Client: The target is a bacterial HTH arsR-type domain-containing protein.

Target sequence: MPLDIDEIIKALSHPVRRDMLRWLKEPEKYFVEQDHPFEIGVCAGKFDQRTGLSQSTVSVHLATLQRAGLVTSRRVGQWNFFKRNEETIQAFLDQLGDEL

Starting nanobody, numbered sequentially along the chain: EVQLVESGGGLVQPGGSLRLSCAASGRSIRDFYMAWYRQAPGKGRELVAGIIYENLADYADSVKGRFTISRDNAKNTLYLQMNSLRPEDTAVYYCAAEDLTSPRNDNDDVDYVDYWGQGTLVTVSS

The predicted pose of the binder on its target:
């Protein structure tokens, strides 16, 4: 099945969203202060804290990444935890390498 | 396999306090989202408080400032400290666990509880 390359490129065109993806590669490094393991992902509130952006602004960025398939979420209690979608990211990189 | 056993329920006067315990066996509670739910007569089961990792906790609005969830990983035990109890807190309280090591990807609101306790009754009445 082909990727939505245009949606992915749009999602990656914002520096905050690229930073979010980079931070999700090493969440213990970027979401500090005695953080515990982030096995299920990083909760949305940690992005508020790190970026200093409003909750609504962070939510829009995370939704944009999710719509492009670059992140997935898991609801636990009242929190949403976000992880990189490594399958989609790798497929995008492979396709880009083959075509460019 | 995980077993959850609640204790500490009982009859208490309004304004009083009660501490619920949930002893877990089989696996470490560190691997779970641990929560307390309650079910009042004629009502559905509702989330009261949840704790993930060691220090990230959330509460229903109706109990904020009065209830405190905590856990002791060494004793493998979840707690709910209930202060300033009101008659509307009367319910059966359940310990619940969702396995964080189970792979899931959710894009919608889907509540998963892998293990339930049997419940402990809390009655707040004079």

Consultant: Every structure and effect here is predicted, and none rests on a binding measurement.

Client: Is binding to the target preserved in the nanobody's E54->H variant?

Consultant: No, it's predicted to be reduced. E54, in CDR2, has no stable contact with the target, and the histidine design cannot be placed with confidence. The contacts don't explain this loss.

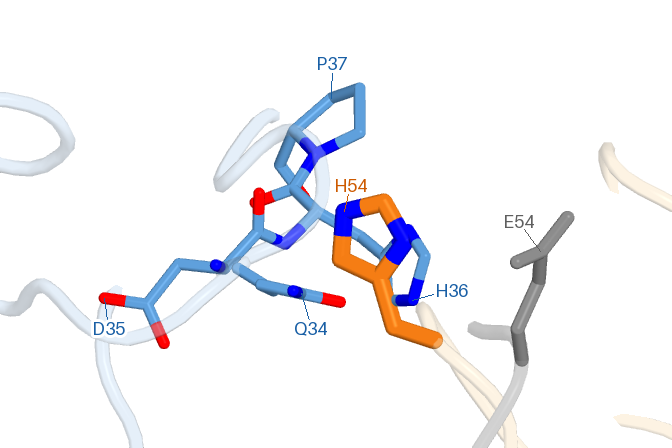
E54->H laid onto the parent's pose, with the old side chain gray, the new one orange and target residues Q34, D35, H36 and P37 blue. Here and below, any dashes link polar atoms that lie close in one sampled model; only those that persist from model to model count as bonds in the text.

Client: True or false: L100->P would cost the binder some of its binding.

Consultant: True, predicted binding drops. L100, in CDR3, rests against the target's I40 and V76, and the proline design has no reliable pose. Proline offers less hydrophobic reach and restricts the backbone, either of which could spoil that fit.

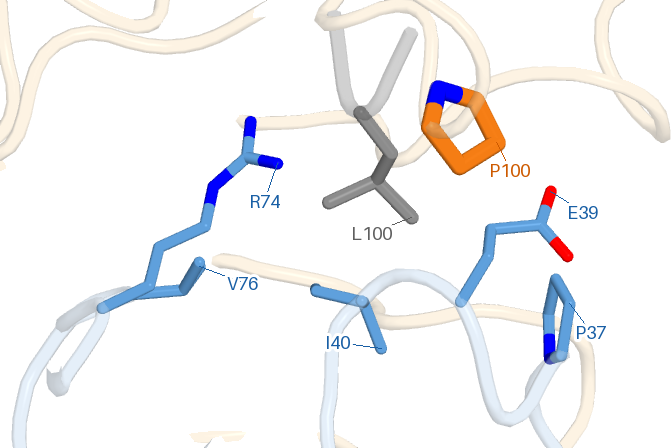
L100->P with target residues P37, E39, I40, R74 and V76.

Client: We are deciding which designs to keep, so should N107->Y bind worse than the parent sequence?

Consultant: Yes, it's expected to bind worse. N107, in CDR3, hydrogen-bonds to Q66 on a target helix. Where the tyrosine would sit is uncertain, but its ring may be too bulky to replace a small polar amide.

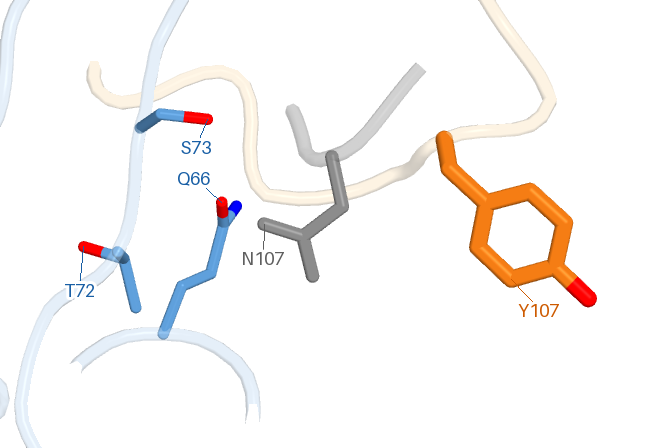
N107->Y laid onto the parent's pose, with target residues Q66, T72 and S73.

Client: Any binding benefit from S102->Q?

Consultant: None, it's a predicted liability. S102, in CDR3, hydrogen-bonds to the target's R74 through its backbone. Glutamine could in principle do likewise, yet this design has no dependable pose, leaving the cause unclear.

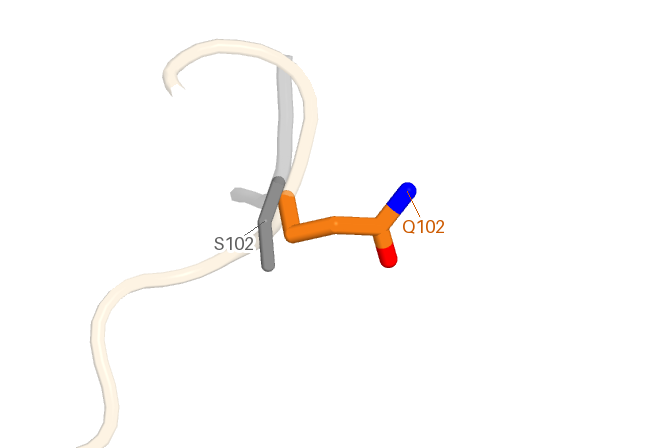
S102->Q laid onto the parent's pose, with no target residue near enough to draw.

Client: Is L56->M harmful or helpful?

Consultant: Helpful, according to the prediction. Both side chains at this CDR2 position lie against the target's W79, and the binder's E98 now also touches target V76. Flexible, unbranched methionine may settle more comfortably against the indole ring. This design becomes the parent sequence.

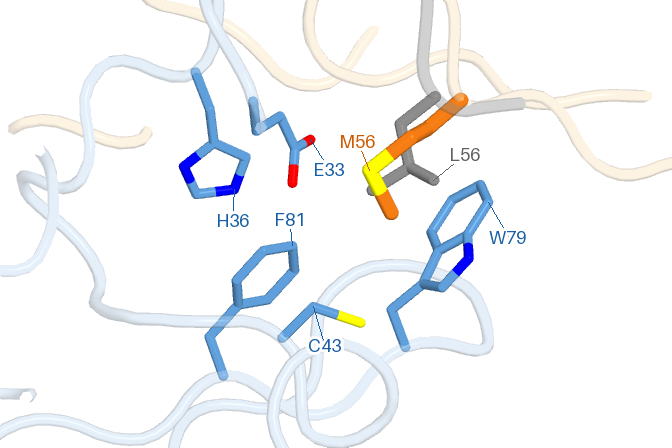
L56->M with target residues including H36, W79 and F81.

Client: Is binding preserved with I52->T + D99->Y?

Consultant: No, predicted binding is greatly reduced. In the parent, I52 of CDR2 nestles against the target's V76, W79 and F81, while the backbone of D99 in CDR3 bonds to target R74. No trustworthy pose emerges afterward. Threonine may be too small and polar for that patch, but this pair alone can't apportion the blame.

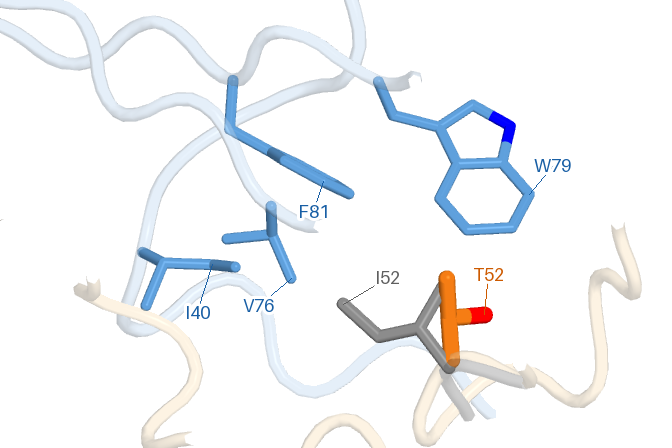
I52->T laid onto the parent's pose, with target residues I40, V76, W79 and F81.

Client: True or false: D106->N would cost the binder some binding.

Consultant: False; binding is predicted to stay about the same. Neither the acid nor the amide at this CDR3 position holds a lasting target contact here, which may be why removing the charge matters little. The parent sequence is unchanged.

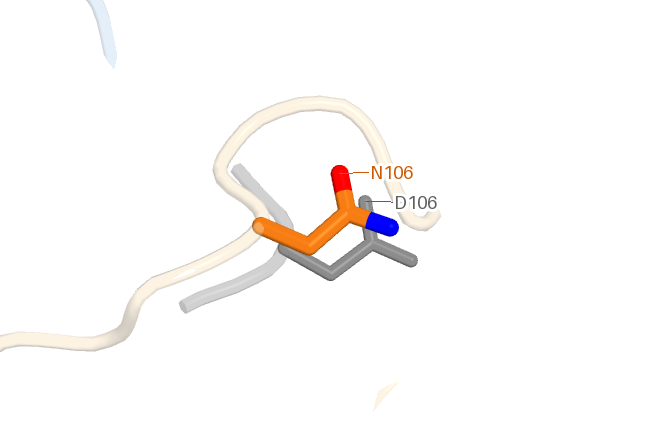
D106->N, with no target residue near enough to draw.

Client: Should the E98->Y design bind worse than the parent sequence?

Consultant: Yes, far worse in the prediction. E98, in CDR3, forms a salt bridge with the target's R74 and touches its V76. The tyrosine design can't be positioned reliably, and losing the negative charge that pairs with the arginine is a likely cause.

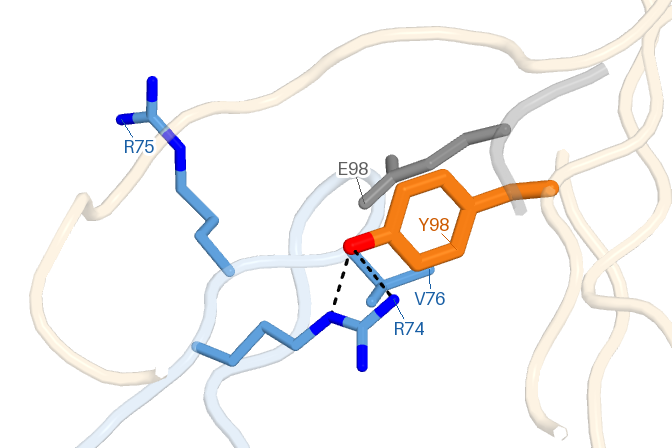
E98->Y with target residues R74, R75 and V76.

Client: Any binding benefit from E54->K?

Consultant: No predicted benefit, and no harm. In the current parent, E54 sits near the target's D35, acid beside acid, whereas lysine makes contact with that residue. Relieving the repulsion looks attractive, but charges exposed to water often contribute little, which may apply here. E54 stays.

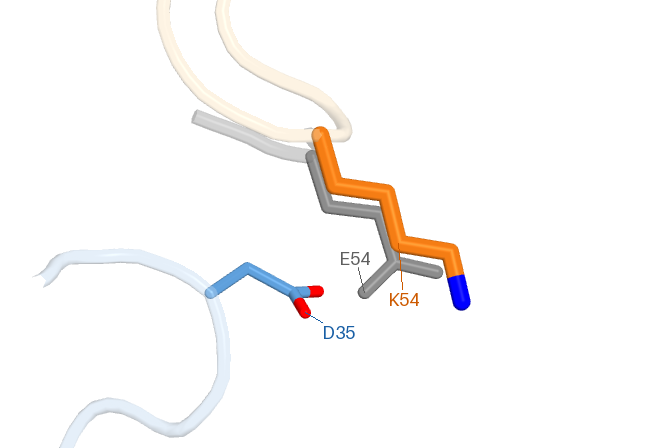
E54->K with target residue D35.

Client: Is E98->F + L100->A harmful or helpful?

Consultant: Very harmful, by the prediction. The parent uses these CDR3 residues for the salt bridge to target R74 and for packing against target I40 and V76. The new arrangement is uncertain, but phenylalanine has no charge and alanine little reach, so either mutation could contribute.

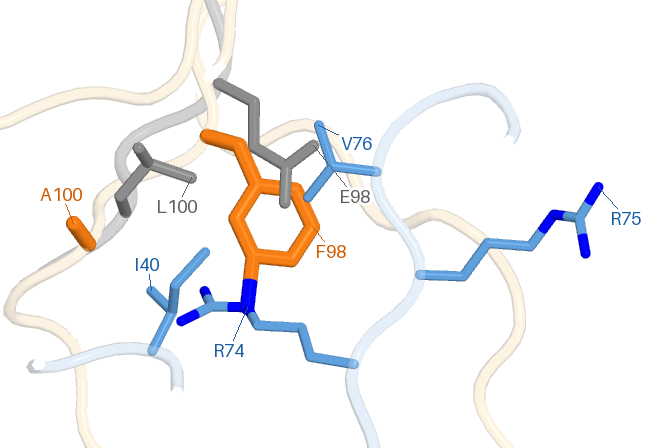
E98->F + L100->A with target residues I40, R74, R75 and V76.

Client: Is binding preserved in the A57->N design?

Consultant: Yes, essentially preserved, as modelled. A57, in CDR2, only grazes the target's W79, and asparagine brushes both Q78 and W79. Elsewhere, binder L100 loses target I40, and binder N107 loses contacts with target R74 and R75, without an evident net cost. The mutation isn't carried forward.

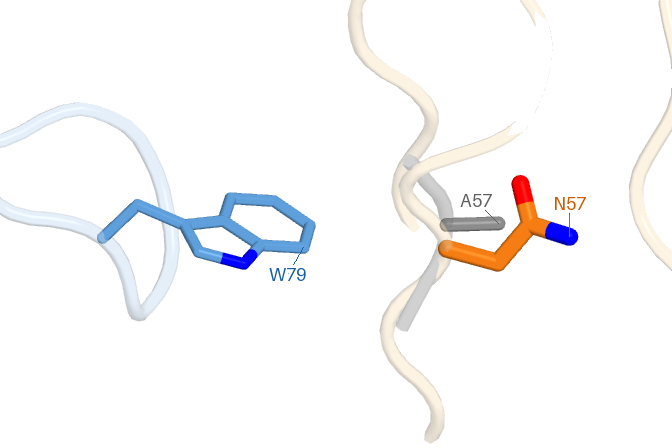
A57->N with target residue W79.

Client: True or false: D99->Y on its own would cost the binder some binding.

Consultant: True, and the predicted loss is large. D99 bonds to target R74 through its backbone, and with tyrosine no convincing pose appears. The aspartate side chain may help hold CDR3 in shape. This mutation could by itself account for the result of I52->T + D99->Y, so the threonine's effect remains unknown.

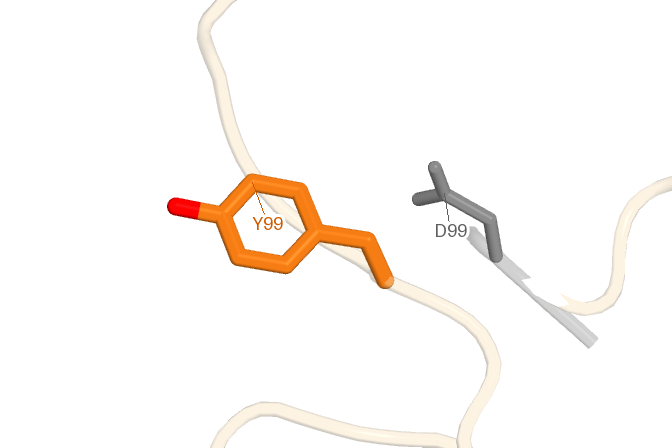
D99->Y, with no target residue near enough to draw.

Client: In choosing what to keep, should we expect D58->E + D106->N to bind worse than the parent sequence?

Consultant: No, it's predicted to bind better. D58, in CDR2, lies against the target's Q78 and W79. Glutamate, one carbon longer, keeps both, reaches target G77 and hydrogen-bonds to the Q78 backbone. Binder position 106 still has no stable contact, and binder V110 loses its contact with target R75. Since D106->N alone was neutral, the glutamate's reach probably supplies the gain. Both mutations enter the parent sequence.

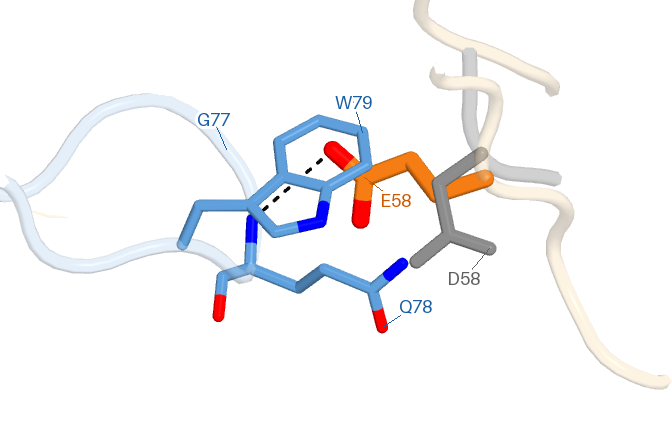
D58->E with target residues G77, Q78 and W79.

Client: Any binding benefit from S102->I?

Consultant: Yes, a predicted benefit. Isoleucine keeps serine's backbone bond to target R74, and the changes appear around it. The binder's L100 gains a backbone bond to target R74, its N105 meets target T72, and its N106 bonds to target Q66, although its Y33 loses target W79. Given that glutamine hurt in the starting sequence, size alone seems an unlikely explanation; the beta-branched isoleucine may steady a useful CDR3 shape. This is the new parent sequence.

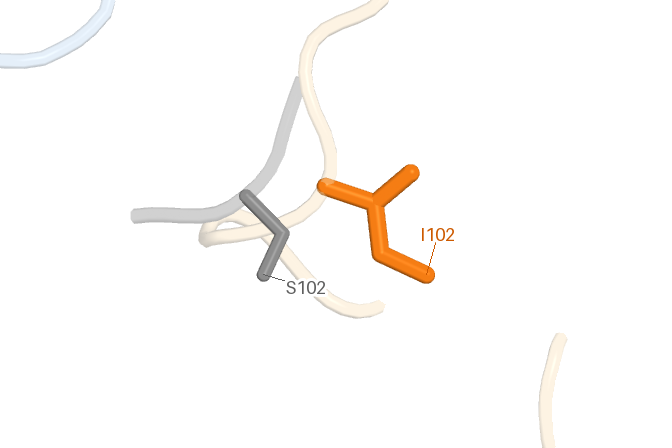
S102->I, with no target residue near enough to draw.

Client: Is Y33->R harmful or helpful?

Consultant: Strongly harmful, the prediction says. Y33, in CDR1, covers the target's V76 and G77, and arginine touches the same pair. Binder N105 gains a hydrogen bond to target T72, but binder E98 loses target V76, and binder N106 loses bonds to target Q66 and the S73 backbone. A flexible, charged side chain probably suits this uncharged surface less well than a flat ring.

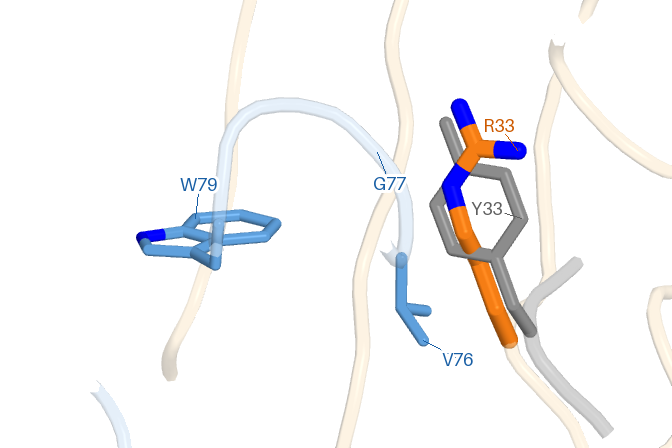
Y33->R with target residues V76, G77 and W79.

Client: Is binding preserved with I52->L + D108->L?

Consultant: No, computed binding is reduced. L52 still meets the target's V76, W79 and F81, while position 108 in CDR3 gives up a glancing contact with target R75. The binder's Y53, E98 and N106 also lose interactions with target F81, V76 and Q66, respectively. Different branching at 52 might nudge its neighbors, but neither mutation is seen alone.

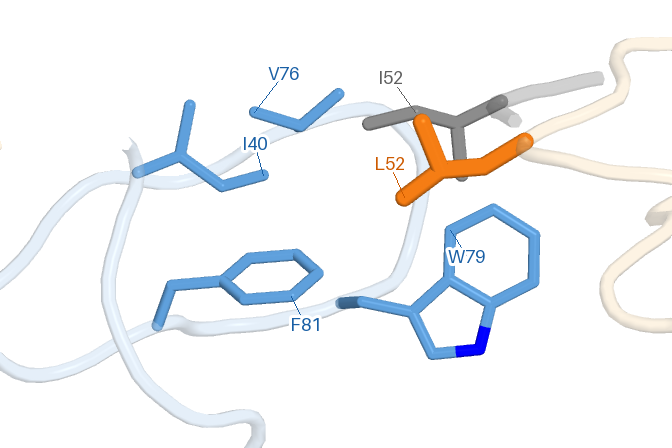
I52->L with target residues I40, V76, W79 and F81.

Client: True or false: E98->Y would cost the current parent sequence some binding.

Consultant: True, predicted binding again falls sharply. This time the tyrosine has a pose, touching target R74 and V76 and hydrogen-bonding to the arginine in place of the salt bridge. Binder R30 gains a salt bridge with target D35, and binder Y33 regains target W79, but the binder's I52, L100 and N105 lose contacts with target V76, R74 and T72, respectively. A neutral hydrogen bond seems a poor substitute for the charge pair.

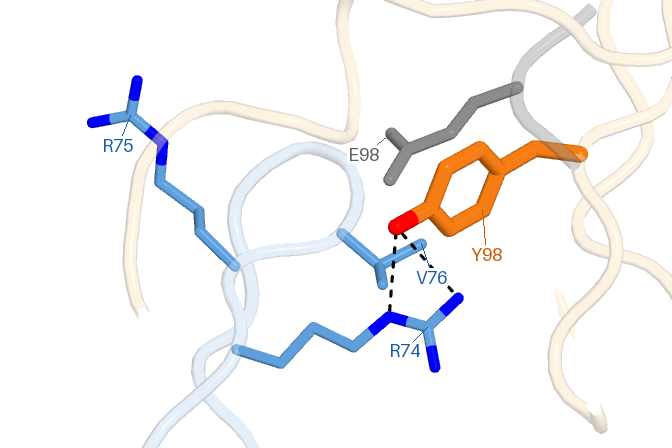
E98->Y beside target residues R74, R75 and V76.

Client: Should Y53->I + L100->D bind worse than the parent sequence?

Consultant: Yes, it's expected to bind far worse. Y53, in CDR2, spreads over the target's H36, P37, I40 and F81, while binder L100 covers target I40 and V76. The design has no credible pose. Losing the broad ring and putting an acid on a hydrophobic patch are both plausible causes, and they can't be separated here.

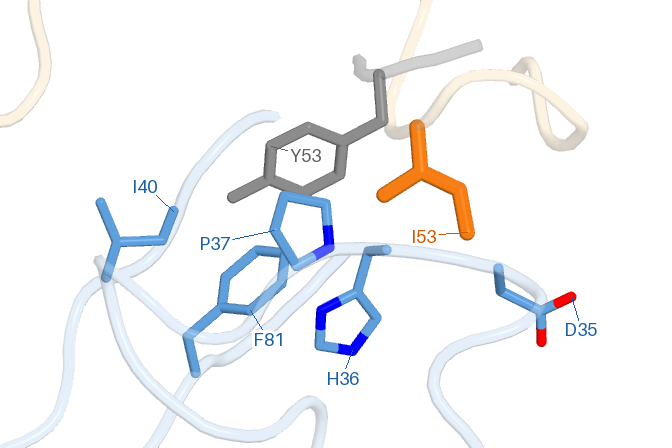
Y53->I laid onto the parent's pose, with target residues including H36, P37, I40 and F81.

Client: Which design ranks best overall?

Consultant: The one carrying L56->M + D58->E + S102->I + D106->N. It is predicted to bind far better than the starting nanobody, and its interface is modelled with confidence.

Its sequence: EVQLVESGGGLVQPGGSLRLSCAASGRSIRDFYMAWYRQAPGKGRELVAGIIYENMAEYADSVKGRFTISRDNAKNTLYLQMNSLRPEDTAVYYCAAEDLTIPRNNNDDVDYVDYWGQGTLVTVSS

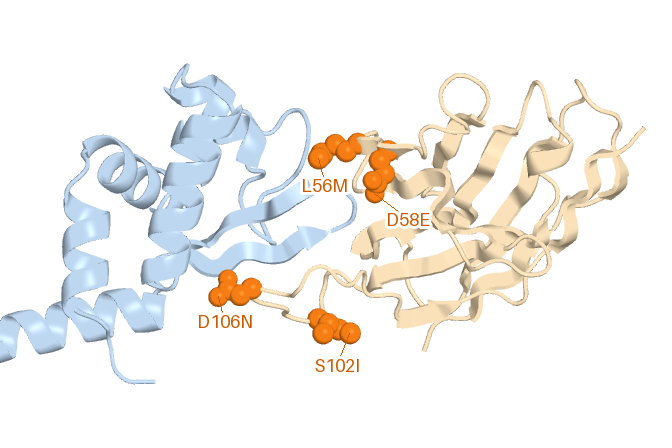
The whole final complex, with the target pale blue, the binder pale orange and side chains that differ from the start as orange spheres.

Client: So what does this target want from a binder?

Consultant: The predictions favor hydrophobic cover over the target's I40, V76, W79 and F81. The best design supplies it with aromatic rings at 33 and 53, aliphatic side chains at 52 and 100, and methionine at 56, though 52 and 53 are only ever changed alongside other mutations. At binder position 58, they favor glutamate, which reaches the backbone of target Q78.

They also favor a CDR3 fitted around the target's R74, with an acid at 98 for the salt bridge and backbone hydrogen bonds from 99, 100 and 102. Side chains matter even where the backbone makes the contact: aspartate outranks tyrosine at 99, and isoleucine outranks serine at 102. Further along, the binder's N105, N106 and N107 line the target's T72 to R75 strand and nearby Q66, and its D111 pairs with target R75.

The predictions argue against aromatic replacements for the binder's E98, tyrosine at 99 or 107, arginine at 33, histidine at 54, proline at 100 and glutamine at 102. Small or acidic residues at 100 are suspect too, although that evidence comes only from paired mutations.